Scientist: The target is a YbaB/EbfC family DNA-binding protein from Nonomuraea: MNESGSFDPELDRLVAEFRAEAQPLSDVIGQVNEIQGEAASAGGKVVVRVAPSGELLGLRIDRRAMRMGSEDLAEAIMDAARQAMMDAGRKTMQVAKPYLDLE

The starting antibody Fv, numbered sequentially along each chain, is: VH: QVQLVQSGAEVKKPGSSVKVSCKASGGTYSLISTSWVRQAPGQGLEYLGYINSLLDEIRYNQKFKGRVTITADKSTSTAYMELSSLRSEDTAVYYCARDEYNLLLGRYTEYWGQGTMVTVSS VL: DVVMTQSPLSLPVTLGQPASISCRSSQSENGIVINLDNYWFQQRPGQSPRRLIYKISNRTSGVPDRFSGSGSGTDFTLKISRVEAEDVGVYYCMQRLGETYTFGQGTKLEIK

All structures and binding effects here are computed, not measured.

The first trial makes heavy-chain L to R at position 55 and light-chain L to E at position 97. L55 lies against target K91, Q94 and V95, with a backbone hydrogen bond to Q94; L97 has no lasting contact. Should the pair go into affinity maturation?

Colleague: Yes; it is predicted to boost binding, and this variant becomes the working design. R55 rests on target V95, while E97 grazes target R49 and R60. An acid may suit that basic patch, but neither mutation is tested alone.

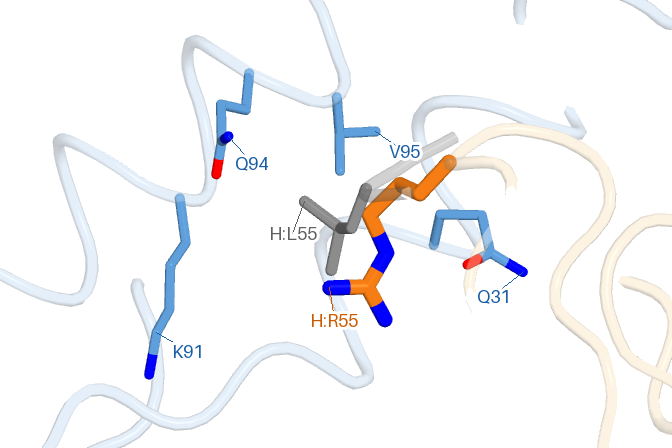
Heavy-chain L to R at position 55, old side chain gray and new orange, with target Q31, K91, Q94 and V95 in blue. In every panel, a dashed line is a polar contact in that particular model; the text goes by what most predictions agree on, which may be fewer bonds.

Scientist: Next come heavy-chain Y to G at position 108 and light-chain I to N at position 34. Y108 covers target G30 and N33 and hydrogen-bonds to the G30 backbone; I34 pairs backbones with target L59. Is binding up, down or flat?

Colleague: Down, in the prediction, so neither is kept. N34 preserves the backbone pairing, but G108 loses hold of the target. The missing ring is the likelier cause, since a helix glycine leaves room for an aromatic to lie flat.

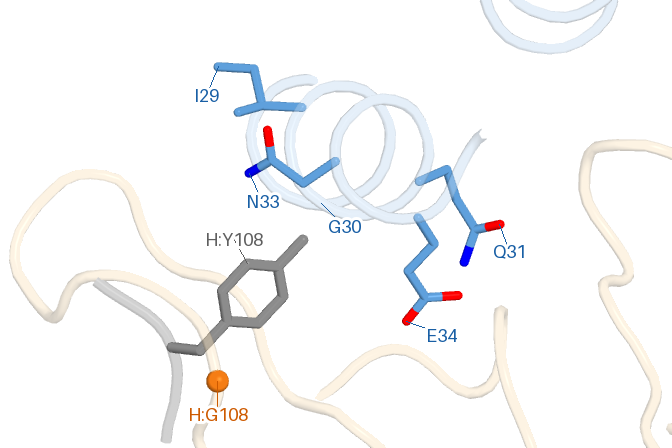
Heavy-chain Y to G at position 108, with target I29, G30, Q31, N33 and E34.

Scientist: Heavy-chain N52 hydrogen-bonds to target Q31. Does N to S at position 52 reduce affinity?

Colleague: No, predicted affinity increases, and S52 joins the working design. Serine keeps that bond, while heavy-chain L54 gains contact with target D27, and heavy-chain R55 with target Q31 and I35. The smaller side chain probably lets the loop settle against the helix.

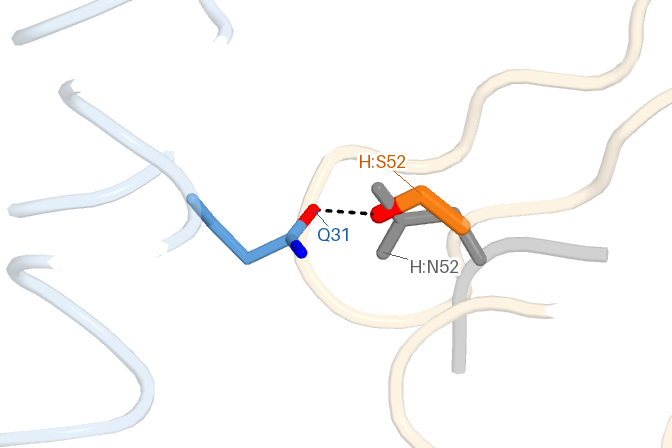
Heavy-chain N to S at position 52, with target Q31.

Scientist: Take heavy-chain S to H at position 52 and R to N at position 55, plus light-chain R to T at position 96. S52 and R55 hydrogen-bond to target Q31, R55 also meets target I35 and V95, and R96 skims target Q36 and R49. Harmful or helpful?

Colleague: Very harmful to modelled binding, so all are dropped. H52 bonds to the target Q31 backbone and T96 meets target R49, but N55 hardly reaches the target. Losing arginine's reach and crowding position 52 could both contribute.

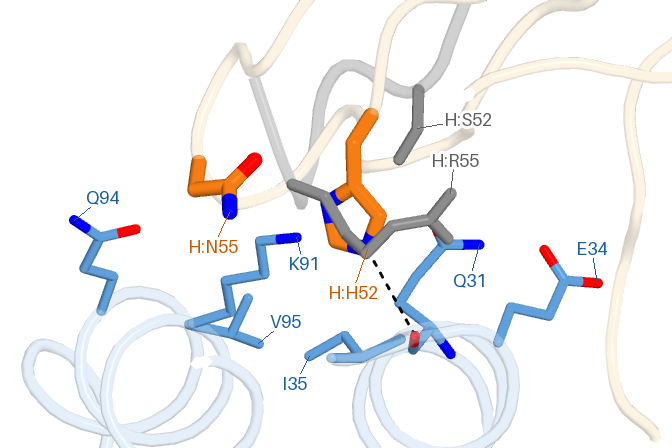
Heavy-chain R to N at position 55 and S to H at position 52, with target residues including Q31, I35 and V95.

Scientist: Light-chain I34 pairs with the target L59 backbone, and light-chain E97 now forms a salt bridge with target R60. Do I to V at position 34 and E to A at position 97 leave affinity intact?

Colleague: Yes, computed affinity is intact; the working design stays unchanged. V34 keeps the pairing, A97 loses the bridge, and light-chain R96 gains a hydrogen bond to target Q36. The bridge seems dispensable here, or its loss is offset.

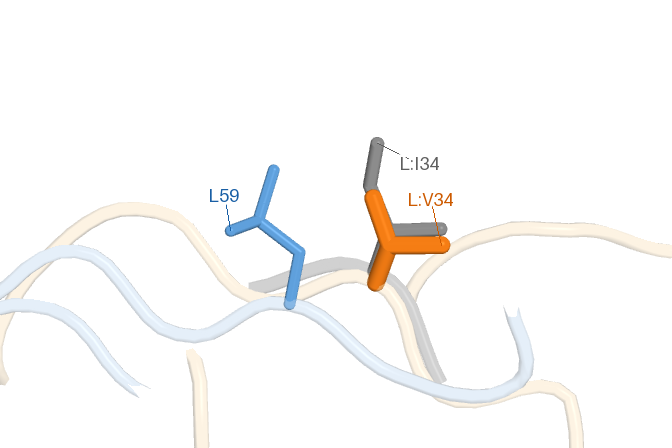
Light-chain I to V at position 34, with target L59.

Scientist: Light-chain N35 hydrogen-bonds to target R49. With N to F at position 35, does the variant bind less well than the working design?

Colleague: No, it is predicted to bind about as well, and is not adopted. F35 lies on target L56 and L57, with a backbone hydrogen bond to R49. However, light-chain L36 loses its pairing with target L57, and light-chain D37 its salt bridge to target R49. Hydrophobic gains may balance polar losses.

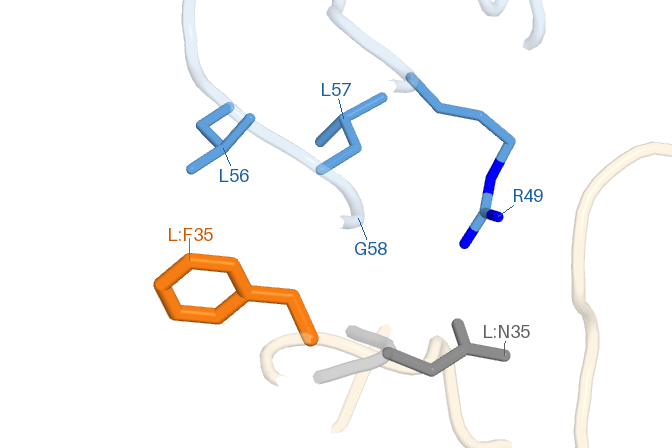
Light-chain N to F at position 35, with target R49, L56, L57 and G58.

Scientist: Consider light-chain N to E at position 35 and R to Q at position 96. N35 bonds to target R49, while R96 only brushes target Q36 and R49. Should these go into affinity maturation?

Colleague: No; they are expected to undermine binding. E35 forms a salt bridge with target R49 and Q96 stays peripheral, so the contacts don't explain the decline. Possibly, adding an acid and removing a base leaves too much negative charge near light-chain D37.

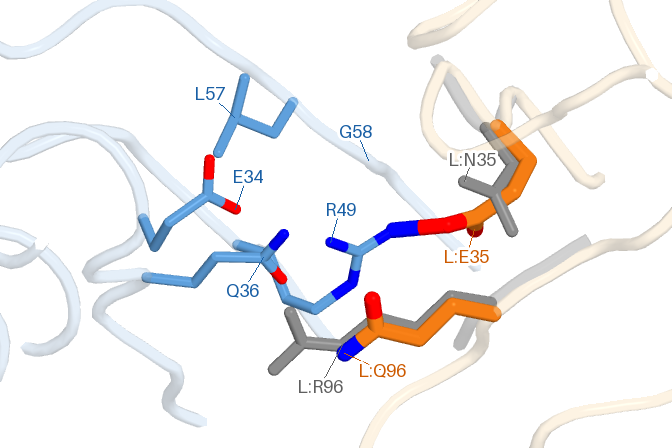
Light-chain N to E at position 35 and R to Q at position 96, with target residues including Q36 and R49.

Scientist: This trial combines heavy-chain R to G at position 55 and L to P at position 103 with light-chain E to M at position 97. R55 engages target Q31, I35 and V95, L103 has a backbone hydrogen bond to target S26, and E97 bridges to target R60. Up, down or flat?

Colleague: Far down, as modelled, and nothing is kept. G55 falls out of contact, P103 touches target S26 without the bond, and M97 merely grazes target R49. Proline has no backbone NH to donate, which may add to the loss of both charged side chains.

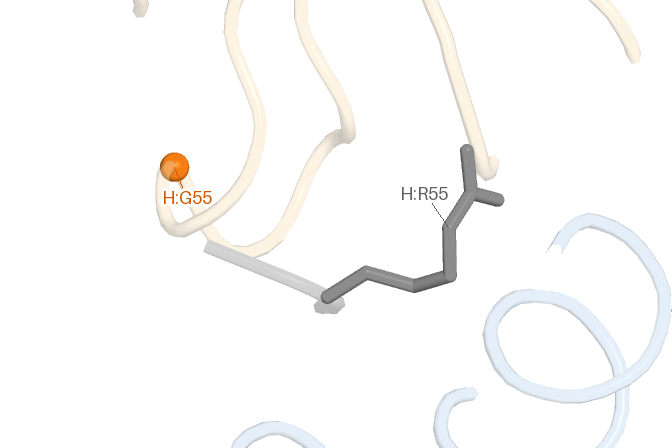
Heavy-chain R to G at position 55, with the old binder overlaid on the new pose and no target residue close enough to draw.

Scientist: Now light-chain N to H at position 30, I to Y at position 32 and I to R at position 34. The old residues pair backbones with target R63, I61 and L59 respectively, and I32 touches target M66. Does this reduce affinity?

Colleague: No, predicted affinity is steady, and the working design stands. All those pairings survive, and Y32 leans on target L59 and I61. Bonding along a strand's edge uses main-chain atoms, which probably explains the tolerance.

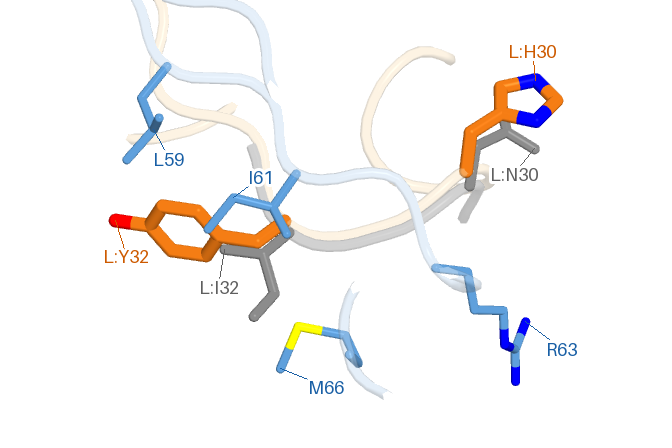
Light-chain I to Y at position 32 and N to H at position 30, with target L59, I61, R63 and M66.

Scientist: What about light-chain I to N at position 34 and N to I at position 35, where the old residues bond to the target's L59 backbone and R49 respectively? Harmful or helpful?

Colleague: Neither; the computed effect is roughly neutral, and neither is retained. N34 loses the pairing and light-chain D37 its bridge to target R49, but I35 nestles against target L56 and L57. Nonpolar contact may again compensate.

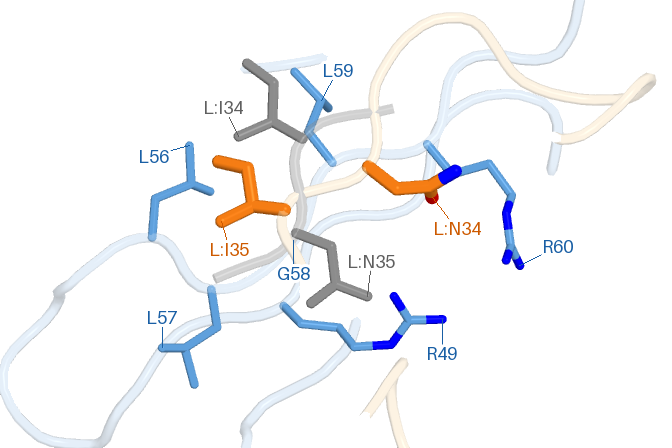
Light-chain N to I at position 35 and I to N at position 34, with target R49 and L56 through R60.

Scientist: Next are heavy-chain D to E at position 99, and light-chain G to I at position 31 and R to A at position 96. D99 sits near the like-charged target E34. G31 skims target I61 and R63, and R96 target Q36 and R49. Is affinity left as it was?

Colleague: No, predicted affinity actually increases, and all three enter the working design. I31 takes over backbone pairing with target I61 from light-chain I32 and presses against target R63 and M66. E99 remains near target E34, and A96 has no stable contact. The added packing plausibly helps, though the trial doesn't isolate it.

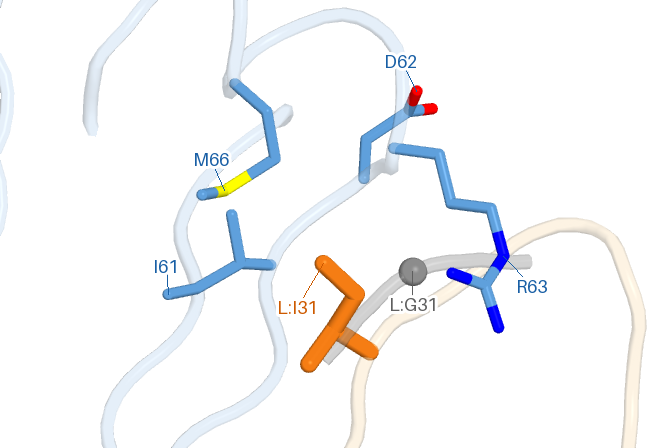
Light-chain G to I at position 31, with target I61, D62, R63 and M66.

Scientist: Try heavy-chain I to R at position 32 and R to N at position 55, with light-chain N to K at position 30. I32 touches target Q31, R55 spans target Q31, E34, I35 and V95, and N30 now rests on target R60. Does this variant bind less well?

Colleague: Yes, far less well by prediction, so it is set aside. R32 and N55 make only glancing contact, and K30 puts a positive charge beside target R60. Lost helix packing and repulsion probably combine.

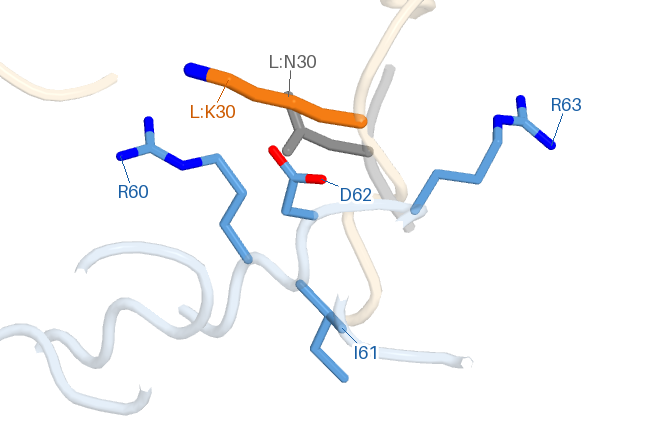
Light-chain N to K at position 30, with target R60, I61, D62 and R63.

Scientist: Light-chain I31 pairs with target I61 and lies against target R63 and M66. Should I to E at position 31 go into affinity maturation?

Colleague: No; it weakens modelled binding. E31 forms a salt bridge with target R60 but gives up isoleucine's contacts. This suggests that nonpolar packing and backbone pairing are worth more here than a charge pair.

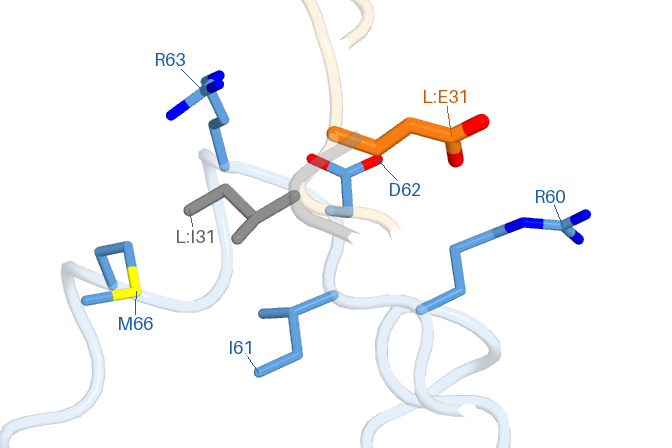
Light-chain I to E at position 31, with target R60 through R63 and M66.

Scientist: Then heavy-chain L to F at position 54 and light-chain I to L at position 34. L54 contacts target D27, V28 and Q31; I34 touches target L56 and G58 and pairs with L59. Up, down or flat?

Colleague: Flat, as computed, so the working design is unchanged. F54 trades target D27 for V95, while L34 keeps the old contacts and adds target L57. Both sites seem to accept another hydrophobic shape.

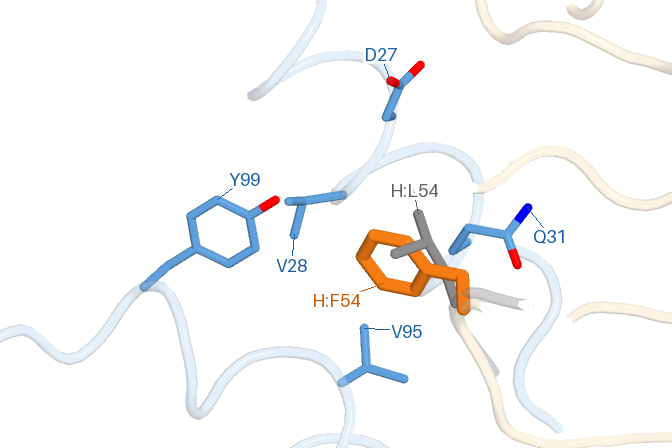
Heavy-chain L to F at position 54, with target D27, V28, Q31, V95 and Y99.

Scientist: Heavy-chain I32 rests on target Q31, and heavy-chain R55 bonds to it while reaching target E34, I35 and V95. Do I to G at position 32 and R to L at position 55 reduce affinity?

Colleague: Yes, predicted affinity falls sharply, and both are rejected. G32 scarcely meets target Q31. L55 contacts target I35, K91 and V95, with a backbone hydrogen bond to Q94. Both mutations loosen the hold on target Q31, a likely reason.

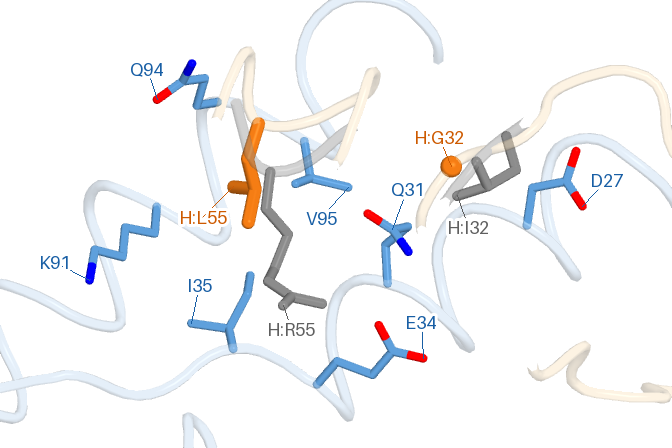
Heavy-chain R to L at position 55 and I to G at position 32, with target residues including Q31, I35 and V95.

Scientist: Heavy-chain S52 bonds to target Q31, and light-chain N30 lies against target R60. Are S to N at position 52 and N to G at position 30 harmful or helpful?

Colleague: Very harmful in the prediction; neither is carried forward. N52 still bonds to target Q31 and G30 pairs with the target R63 backbone, but heavy-chain L54 and R55 lose target V28 and E34 respectively. That fits the earlier preference for serine, and glycine may also loosen the light-chain loop.

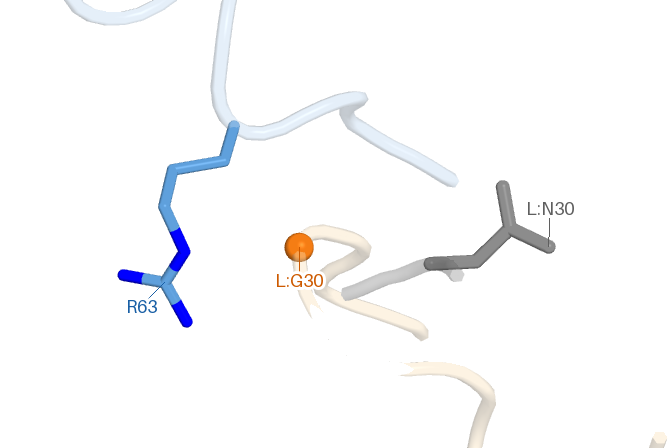
Light-chain N to G at position 30, with target R63 and the old binder overlaid on the new pose.

Scientist: Consider heavy-chain R to A at position 55, with light-chain I to K at position 31 and N to W at position 35. R55 spans target Q31, E34, I35 and V95, I31 engages target I61, R63 and M66, and N35 bonds to target R49. Is affinity intact?

Colleague: No, computed affinity drops steeply, so the working design stays. A55 has only a backbone hydrogen bond to target Q94, K31 crowds the positive target R60, and W35 lies on target G58 and L59. Lost contacts and repulsion are plausible causes, but their shares are unknown.

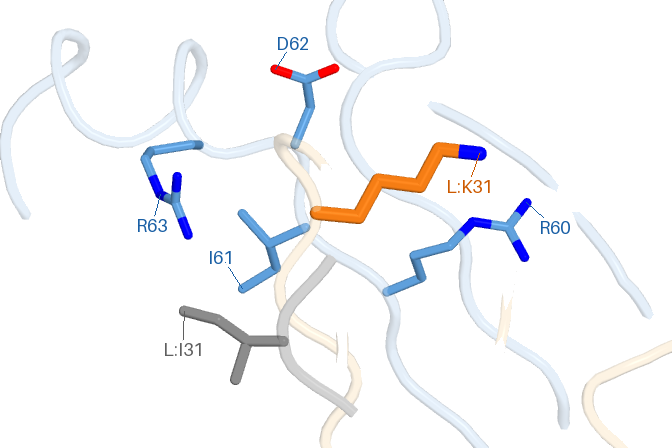
Light-chain I to K at position 31, with target R60 through R63 and the old binder overlaid on the new pose.

Scientist: Heavy-chain L54 contacts target D27, V28 and Q31, while heavy-chain L103 now just brushes target S26 and I29. With L to H at position 54 and L to D at position 103, does the variant bind less well?

Colleague: Yes, predicted binding is far poorer, and both are discarded. The complex cannot be placed reliably, so contacts offer no explanation. Replacing two leucines with polar residues may cost hydrophobic burial.

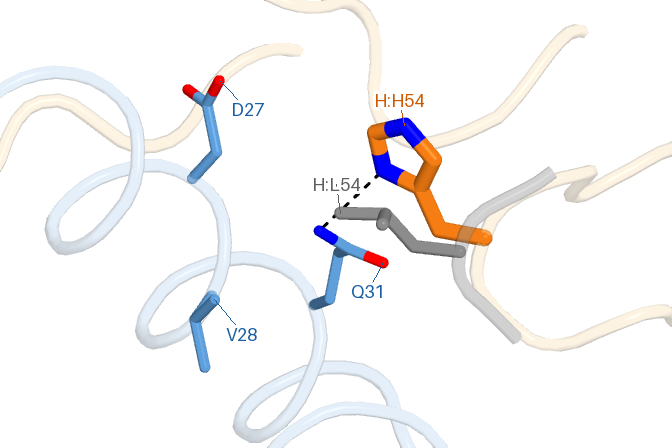
Heavy-chain L to H at position 54, with target D27, V28 and Q31.

Scientist: Which design is best overall?

Colleague: The one carrying heavy-chain S52, R55 and E99 with light-chain I31, A96 and E97. Its interface is confidently modelled, and it is predicted to bind far better than the start: VH: QVQLVQSGAEVKKPGSSVKVSCKASGGTYSLISTSWVRQAPGQGLEYLGYISSLRDEIRYNQKFKGRVTITADKSTSTAYMELSSLRSEDTAVYYCAREEYNLLLGRYTEYWGQGTMVTVSS VL: DVVMTQSPLSLPVTLGQPASISCRSSQSENIIVINLDNYWFQQRPGQSPRRLIYKISNRTSGVPDRFSGSGSGTDFTLKISRVEAEDVGVYYCMQAEGETYTFGQGTKLEIK

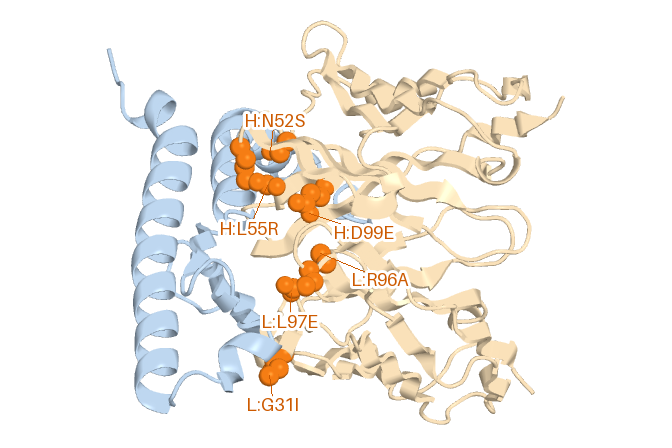
The whole final complex, target pale blue and binder pale orange, with side chains that differ from the start as orange spheres.

Scientist: What does this target want from a binder?

Colleague: On the target helix around Q31, the predictions favor small, polar heavy-chain S52, long R55, hydrophobic residues at 32 and 54, and aromatic Y108 over target G30. Every variant replacing R55 fares far worse, although each carries other mutations.

Along target L57 to R63, they favor backbone pairing by the light-chain loop, with nonpolar I31 against target R63 and M66. Light-chain positions 32 and 34 tolerate variety, and 35 accepts asparagine, phenylalanine or isoleucine.

They disfavor lysine beside target R60, charge at light-chain 31, and shrinking or polarizing the heavy-chain hydrophobic contacts. A new salt bridge alone is no assurance of better predicted binding.